The target is an AraC family transcriptional regulator from Bacteroidota.

Target sequence: MDTSTKTPQRQQELTAIFMNELDKHLDDLLQGRISDMYEIRDIADHMHIHPRHLSNTIKRTTGRSACSFFEEKIIQQAKILLAQPGRSIQEIAILLTYDPSNFTKFFKRFTQITPKQYRNQILEEETIKSKNSFA

Starting nanobody, numbered sequentially along the chain: QVQLVESGGGLVQPGGSLRLSCAASGFIFSKDFMTWVRQAPGKGPEWIAVIYNDIAVPRTDSTKGRFTISRDNAKNTLYLQMTSLKPEDTALYYCAKIRGRGRSVEYRGPGTQVTVSS

The predicted pose of the binder on its target:
């Protein structure tokens, strides 16, 4: 293994590349360029480093697992999709490659509320703004 | 022994329509993610749409609104209805069984060729 991959500066660089690869992957999934969600080992392969080295690097630089960042970015995309009209919660789950019941559990574990509750909060906020802005 | 066998490809003129079929056996068809993929020579695979149970989700903009994925669980058959076909739609089309949140294409069929030419 190249010793340059173990310097603090290189470890921060690898962490930034990892975050960018997650964003690219989720965009590819949502745009239909790929059909299924990658695992961390697939991300590591695209970066040309061993999965264990990636995992260790992310943990050292951030104090968190690589998987936790991936899950956080999936939740961010789910929130964006939930805020848009025209897609059911089941369609959003399937677009993100989740069984709908597992998506609900995953979303609730991260956000403490269901996808439906999240969407309803957005609609409630829009209704209140509408009422406050009329003459 | 999972089997996926596509049919319904062929030569069709631009503007035409075609319905592809994928006969499935060896798994619980109604509870799996199924997809149609196309691959033209010299290009990467393009994932057209995915279906889970009876919920279909398009994945590519170039076929959205023209191609529709559906399934008949009583016949264990997946369909791709294609309309307004263009020369750019010329490709090998195959169905695939995927794991969803997990990993990779588990199984795919050999595919059926669609050629759009005047």
């Amino acid at each position: 293994m190249d010793t340059s991959t173990k310097t603090p500066q290189r470890q921060q660089e690898l962490t930034a590349i990892f975050m960018n690869e997650l964003d690219k992957h989720l965009d590819d999934l949502l745009q239909g360029r790929i059909s299924d969600m990658y695992e961390i080992r697939d991300i590591a392969d695209h970066m040309h480093i061993h999965p264990r080295h990636l995992s260790n690097t992310i943990k050292r630089t951030t104090g968190r697992s690589a998987c936790s960042f991936f899950e956080e970015k999936i939740i961010q995309q789910a929130k964006i999709l939930l805020a848009q009209p025209g897609r059911s919660i089941q369609e959003i789950a399937i677009l993100l490659t989740y069984d709908p019941s597992n998506f609900t559990k995953f979303f609730k574990r991260f956000t403490q509320i269901t996808p439906k509750q999240y969407r309803n909060q957005i609609l409630e906020e829009e209704t209140i703004k509408s009422k406050n802005s009329f003459a | 022994q999972v089997q996926l066998v596509e049919s319904g490809g062929g030569l069709v003129q631009p503007g035409g329509s075609l319905r592809l079929s994928c006969a499935a056996s060896g798994f619980i068809f109604s509870k799996d993610f199924m997809t149609w993929v196309r691959q033209a020579p010299g290009k990467g695979p393009e994932w057209i749409a995915v279906i889970y149970n009876d919920i279909a989700v398009p994945r590519t903009d170039s076929t959205k609104g023209r191609f529709t994925i559906s399934r008949d669980n009583a016949k264990n058959t997946l369909y791709l209805q294609m309309t307004s076909l263009k020369p750019e739609d010329t490709a090998l089309y195959y169905c695939a069984k995927i794991r969803g949140r997990g990993r990779s294409v588990e199984y795919r069929g050999p595919g059926t060729q669609v050629t759009v030419s005047s």

None of these binders was made or tested, so all structures and binding effects are predictions.

## Variant 1: Pro58Asn

With Pro58Asn in the sequence, predicted affinity stayed about the same. Pro58, in the binder's CDR2, had only grazed target Leu95, and asparagine similarly grazed target Arg87, suggesting a peripheral position. Elsewhere, binder Trp47 gained a backbone hydrogen bond to target Gly32 and packing on Gly32 and Arg33, while binder Phe33 lost its packing on target Tyr98. The starting design remained the baseline.

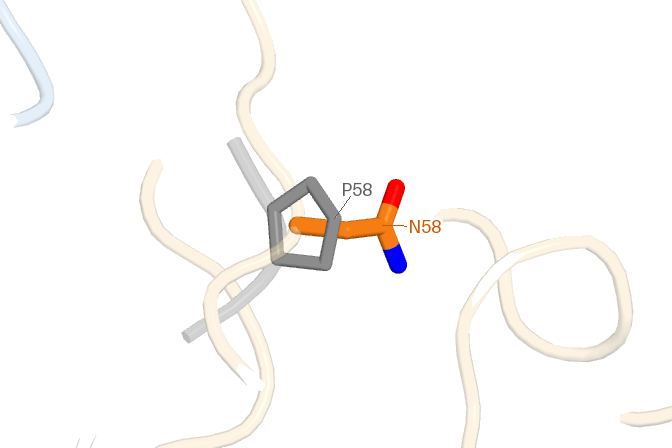
Pro58Asn is shown with the old side chain gray and the new one orange; target residues, blue when drawn, are too distant to appear. Dashes in these pictures mark polar contacts in a single prediction; the text counts only contacts that most of the models share.

## Variant 2: Gly100Tyr

The computed affinity of Gly100Tyr trailed that of the baseline. Gly100, in the binder's CDR3, had lightly touched target Asp36 and Thr97, and the variant could not be placed reliably on the target. The loop may need glycine's small size or backbone freedom here, and glycine stayed.

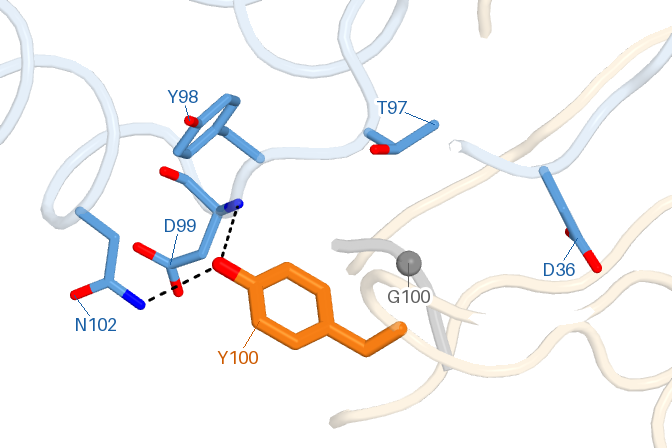
Gly100Tyr is shown with target Asp36, Thr97, Tyr98, Asp99 and Asn102.

## Variant 3: Arg101Phe

Arg101Phe appeared unfavorable to predicted binding in this baseline. Arg101 in CDR3 had shared a backbone hydrogen bond with target Thr97 and had both packed on and hydrogen-bonded to target Tyr98. A phenyl ring can pack but lacks arginine's hydrogen-bond donors, which may have mattered in this setting. No dependable pose emerged, and the variant was dropped.

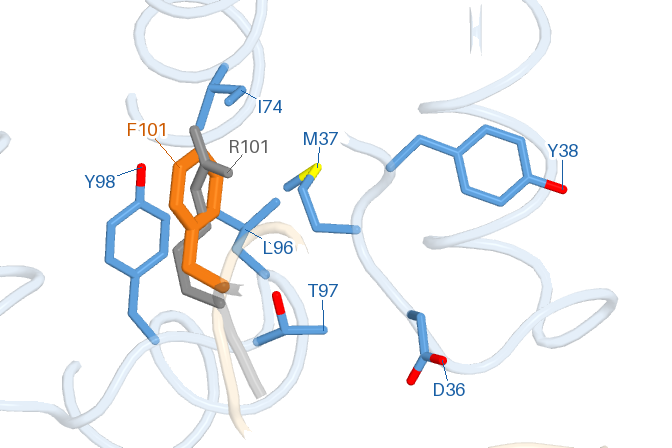
Arg101Phe is shown with target residues including Met37, Thr97 and Tyr98.

## Variant 4: Arg101Phe/Arg103Gln

Against the baseline, Arg101Phe/Arg103Gln was predicted to make a poorer binder. Binder Arg103, also in CDR3, had packed against target Glu39 and formed a salt bridge with it, which neutral glutamine cannot do. The new contacts were uncertain, and since Arg101Phe had already fared worse alone, the glutamine's share was unclear. Both arginines stayed.

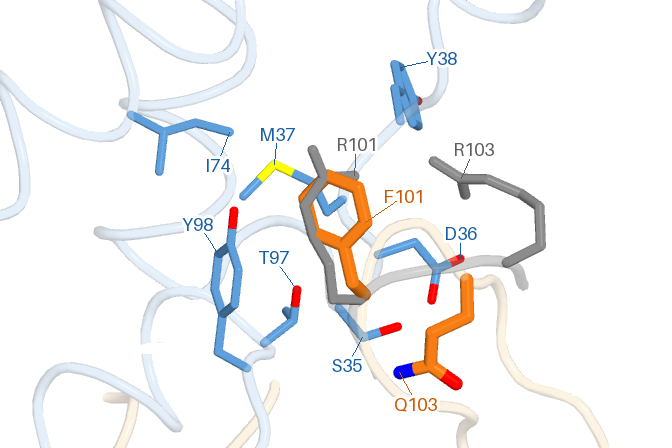
Arg101Phe/Arg103Gln is shown with target residues including Asp36, Met37, Thr97 and Tyr98.

## Variant 5: Ala56Pro

The Ala56Pro variant was about equal to the baseline in modelled binding. Alanine and proline at this CDR2 position both just brushed target Glu91, so the loop apparently tolerated proline's rigid ring. Binder Trp47 gained a backbone hydrogen bond with target Gly32, but the baseline was unchanged.

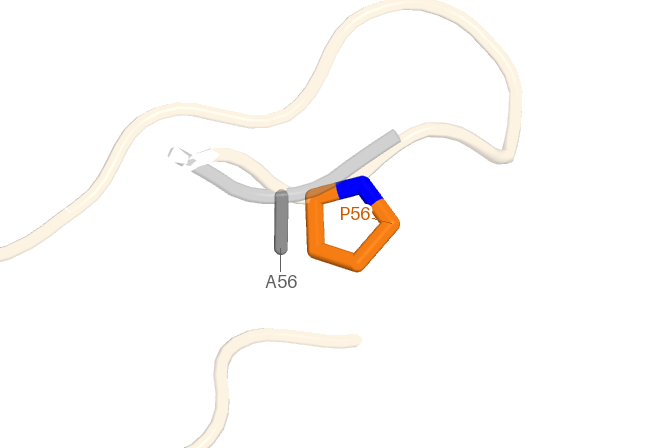
Ala56Pro is shown with no target residue near enough to draw.

## Variant 6: Arg101Leu

Once Arg101Leu was introduced, predicted affinity fell. Leucine offers a hydrophobic surface, but its side chain cannot hydrogen-bond to target Tyr98. As with phenylalanine, this suggested that the starting CDR3 relied on arginine's polar contacts, although no trustworthy pose was available to confirm it. Leucine was not kept.

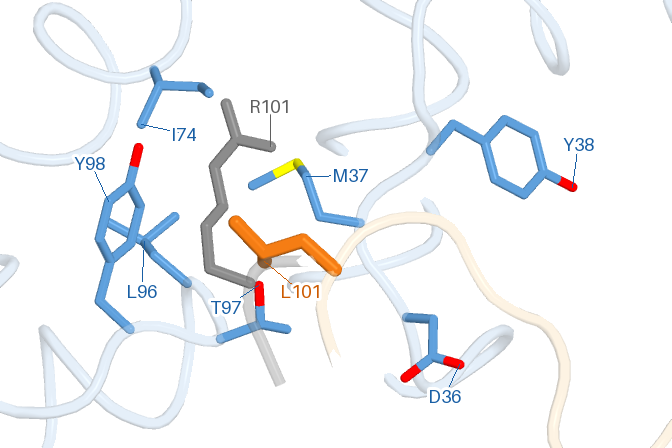
Arg101Leu is shown with target residues including Leu96, Thr97 and Tyr98.

## Variant 7: Pro58Asn/Arg101Phe

The affinity expected of Pro58Asn/Arg101Phe fell short of the baseline's. The peripheral CDR2 mutation, roughly neutral alone, evidently did not compensate for replacing the arginine that held target Thr97 and Tyr98. The complex remained poorly defined, and the pair was set aside.

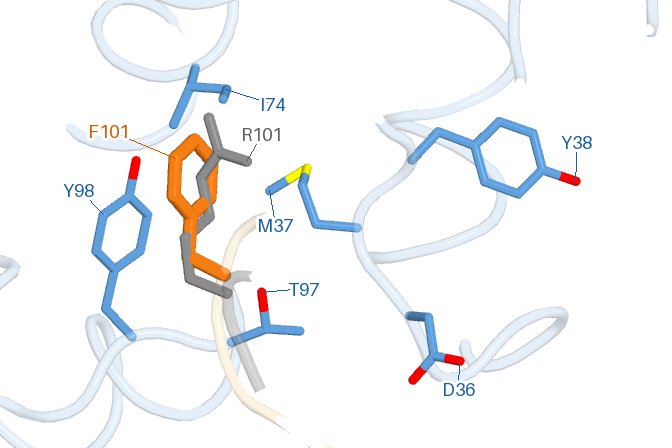
Arg101Phe from this pair is shown with target residues including Tyr38, Thr97 and Tyr98.

## Variant 8: Arg103Phe

Placed in the baseline, Arg103Phe seemed detrimental to modelled binding. Phenylalanine has no positive charge to pair with target Glu39, so the lost salt bridge was one plausible cause and the bulky ring another. Without a reliable pose the two could not be separated. Arg103 stayed.

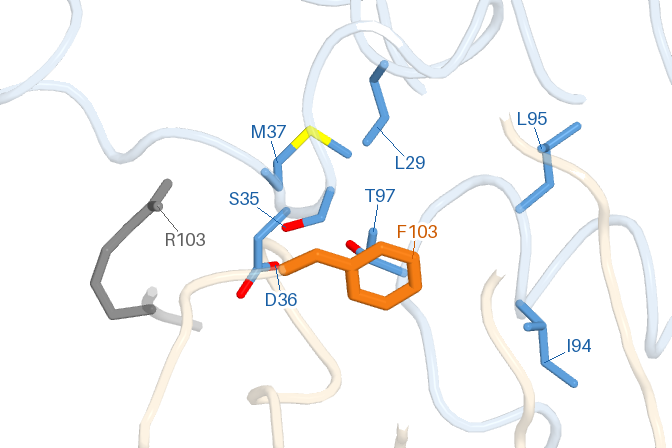
Arg103Phe, overlaid on the baseline pose, is shown with target residues including Asp36, Met37 and Ile94.

## Variant 9: Ile55Asp/Arg103Phe

Ile55Asp/Arg103Phe was predicted to leave the nanobody a poorer binder than the baseline. Ile55 in CDR2 had packed against target Gln90 and Ile94, and a charged aspartate generally suits such packing badly. However, the variant's placement was uncertain and Arg103Phe alone could account for the result. Neither mutation was kept.

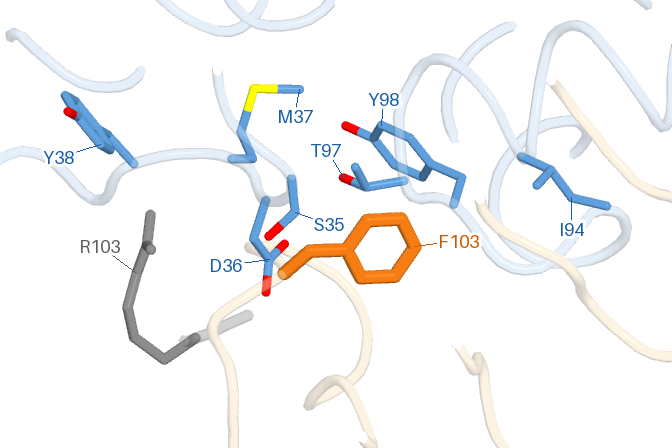
Arg103Phe from this pair, overlaid on the baseline pose, is shown with target residues including Met37, Ile94 and Thr97.

## Variant 10: Ser104Arg

The Ser104Arg variant differed little from the baseline in predicted binding. Ser104 in CDR3 had scarcely reached target Asp36, whereas arginine hydrogen-bonded to it through the backbone and formed a salt bridge with target Asp42. The cost of desolvating and ordering a long charged side chain may have offset these gains. Serine stayed.

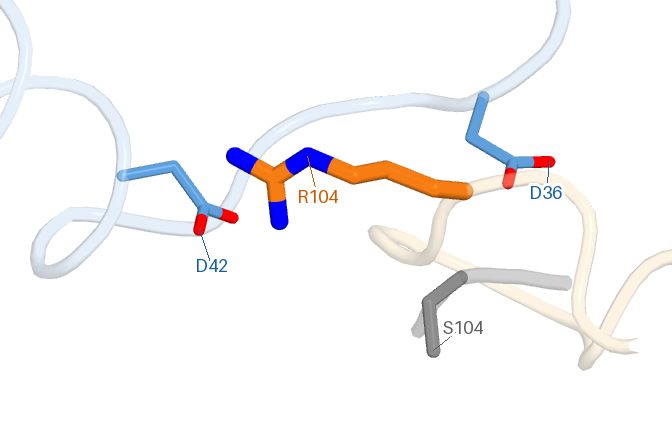
Ser104Arg is shown with target Asp36 and Asp42.

## Variant 11: Gly102Pro/Ser104Tyr

With Gly102Pro/Ser104Tyr in place, computed affinity was lower than the baseline's. Binder Gly102 had skimmed target Asp36, Met37 and Glu39, with binder Ser104 also beside Asp36. Proline could have restricted the CDR3 backbone, or tyrosine could have crowded it, but neither was tried alone and no clear pose emerged. Both were discarded.

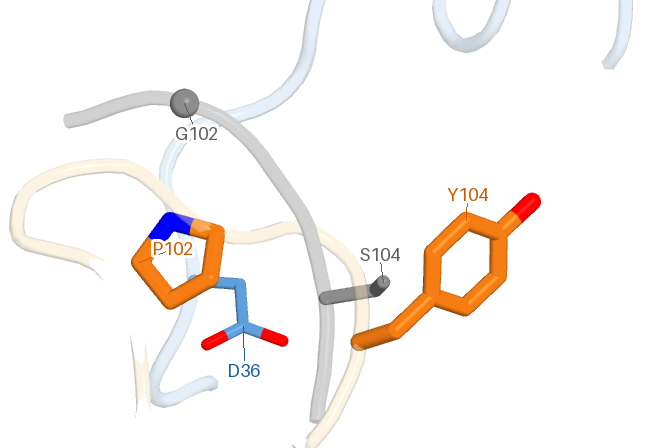
Gly102Pro/Ser104Tyr is shown with target Asp36.

## Variant 12: Tyr52Met/Arg103Phe

The predicted affinity of Tyr52Met/Arg103Phe lagged behind the baseline's. Tyr52 in CDR2 had packed against target Ile94, Asp99 and Pro100 and hydrogen-bonded to Asp99. Methionine lacks both the ring and the hydroxyl, but with Arg103Phe present and the new contacts unresolved, its own cost was unknown. The baseline held.

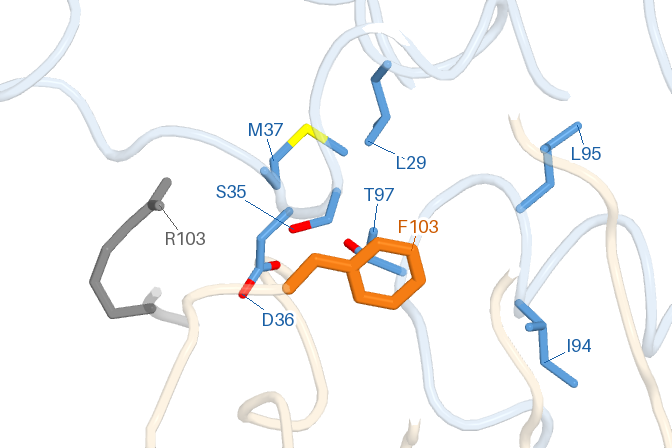
Arg103Phe from this pair, overlaid on the baseline pose, is shown with target residues including Leu29, Ile94 and Leu95.

## Variant 13: Ile98Tyr

Ile98Tyr appeared strongly favorable to predicted binding. Ile98, near the start of CDR3, had made only glancing contact with target Ser35 and Asp36. Tyrosine packed against both and also reached target Thr97. Its longer aromatic side chain, with a polar tip suited to polar neighbors, probably filled space between these two target loops.

Framework Trp47 of the binder also gained a backbone hydrogen bond with target Gly32 and packing on Gly32 and Arg33. The same gains had accompanied Pro58Asn without benefit, which pointed toward the tyrosine's own packing as the likelier cause. This variant became the baseline.

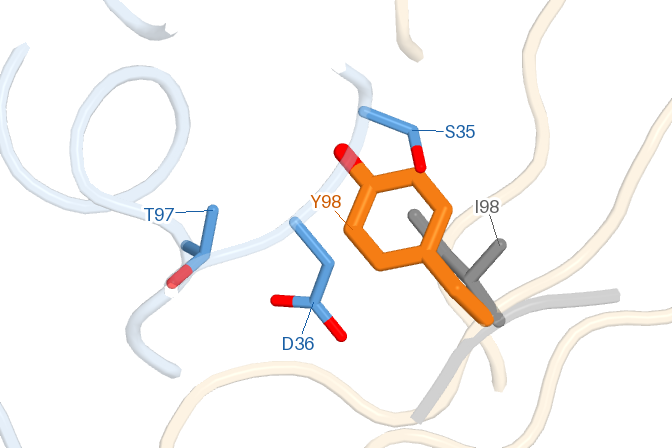
Ile98Tyr is shown with target Ser35, Asp36 and Thr97.

## Variant 14: Ala56Pro/Arg103Gln

Against the new baseline, Ala56Pro/Arg103Gln was predicted to bind less well. Binder Arg103 by now only brushed target Asp36 and Glu39, and glutamine retained just the touch on Asp36. Binder position 56 still grazed target Glu91, while binder Arg59 lost a hydrogen bond to the backbone of target Ser35. Losing a positive charge near acidic residues may have hurt, though neither mutation was isolated in this background. The pair was dropped.

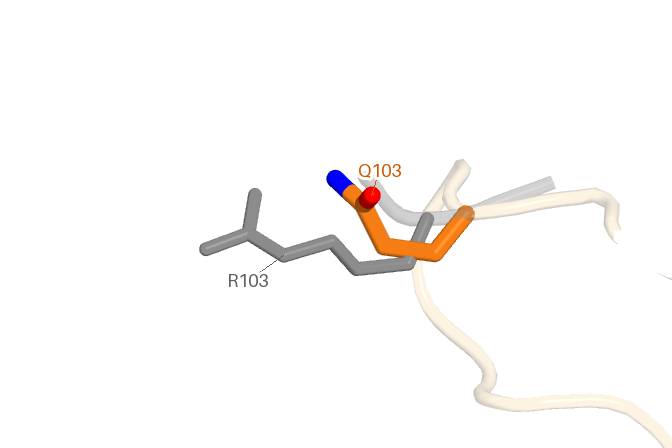
Arg103Gln is shown with no target residue near enough to draw.

## Variant 15: Gly100Leu

The Gly100Leu variant was modelled as a far weaker binder than the baseline. Glycine had again lain lightly against target Asp36 and Thr97, and its replacement left no credible pose. Both an aromatic and an aliphatic side chain had now fared worse here, consistent with a tight space or a turn requiring glycine. Gly100 stayed.

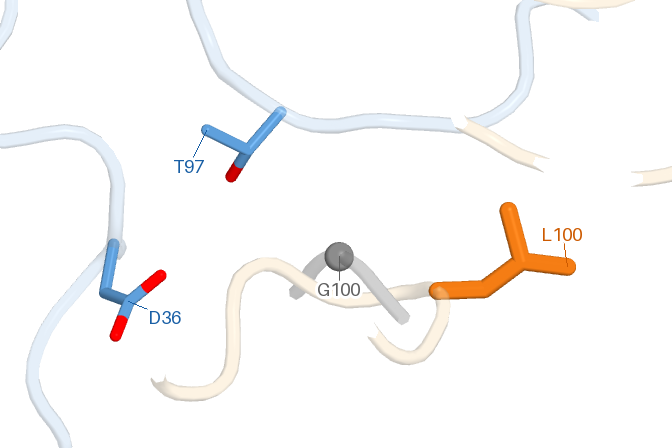
Gly100Leu is shown with target Asp36 and Thr97.

## Variant 16: Ala56Pro/Arg101Phe

Once Ala56Pro/Arg101Phe joined Ile98Tyr, predicted affinity rose. The mutated residues' own contacts did not explain this: Pro56 still grazed target Glu91, and Phe101 merely brushed target Thr97, giving up arginine's hydrogen bonds and its packing on target Tyr98.

Elsewhere, binder Arg103 gained a backbone hydrogen bond with target Met37, binder Ser104 packed on target Asp36, and binder Arg59 packed on target Leu95. Arg59 lost its bond to target Ser35, and binder Tyr98 lost its packing on Asp36. CDR3 seemed to have resettled, perhaps because the new tyrosine made Arg101 dispensable. Neither mutation could be credited alone, and both entered the baseline.

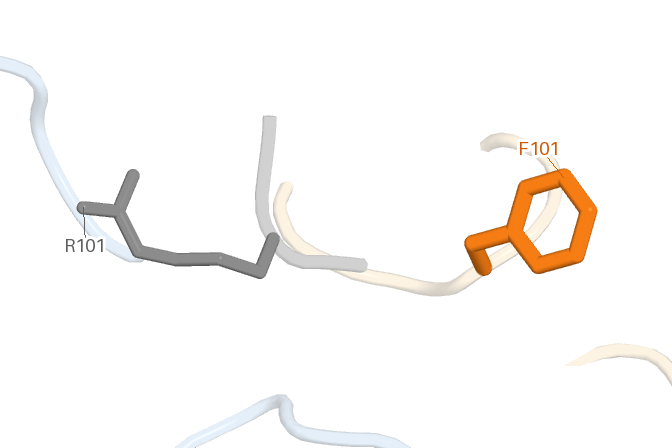
Arg101Phe is shown with the previous binder overlaid on the new pose and no target residue near enough to draw.

## Variant 17: Gly102Leu

The computed affinity of Gly102Leu fell far below the baseline's. Binder Gly102 had made only slight contact with target Thr97, and the leucine variant could not be positioned with confidence. As with the earlier proline-containing pair, the loop may have needed glycine's compactness or flexibility. Glycine was retained.

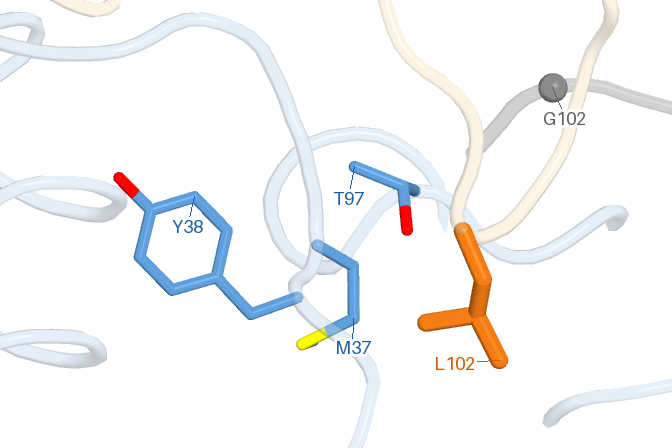
Gly102Leu, overlaid on the baseline pose, is shown with target Met37, Tyr38 and Thr97.

## What the predictions favored

The best design was Ala56Pro/Ile98Tyr/Arg101Phe, predicted to bind far better than the start, with moderate confidence in its interface.

Its sequence: QVQLVESGGGLVQPGGSLRLSCAASGFIFSKDFMTWVRQAPGKGPEWIAVIYNDIPVPRTDSTKGRFTISRDNAKNTLYLQMTSLKPEDTALYYCAKYRGFGRSVEYRGPGTQVTVSS

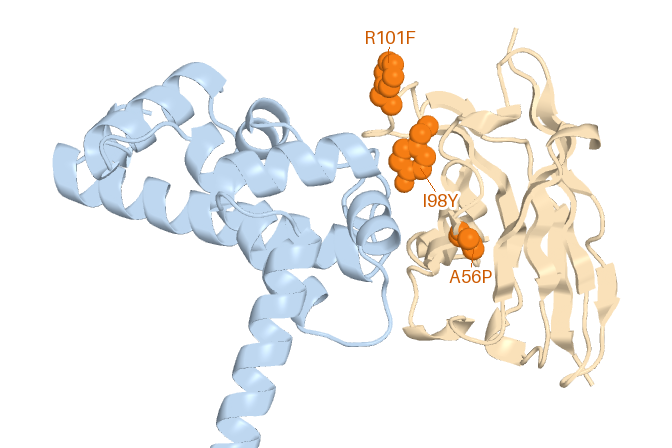
The whole complex is shown with the target pale blue, the binder pale orange and the Ala56Pro/Ile98Tyr/Arg101Phe side chains as orange spheres.

The predictions favored aromatic and aliphatic side chains around target Ile94, supplied by binder Phe33, Val50, Tyr52, Ile55 and Val57, with Tyr52 also hydrogen-bonding to target Asp99. Binder Trp47 and Arg59 held the target stretch from Leu29 to Ser35 through packing and hydrogen bonds to its backbone. These roles rested on modelled contacts, since none of those binder positions was mutated alone.

The clearest preference was for tyrosine at binder position 98, which in the best design packed on target Ser35 and hydrogen-bonded to its backbone. Binder Arg103, Ser104 and Val105 extended the contact along target Asp36 and Met37. Position 101 depended on context, favoring arginine at the start but accepting phenylalanine alongside binder Tyr98 and Pro56.

The predictions argued against bulky replacements for binder Gly100 or Gly102, and every variant lacking Arg103 fared worse. An added salt bridge from position 104 brought no clear benefit, and binder Lys64 remained near target Arg87, a possible repulsion that no variant examined.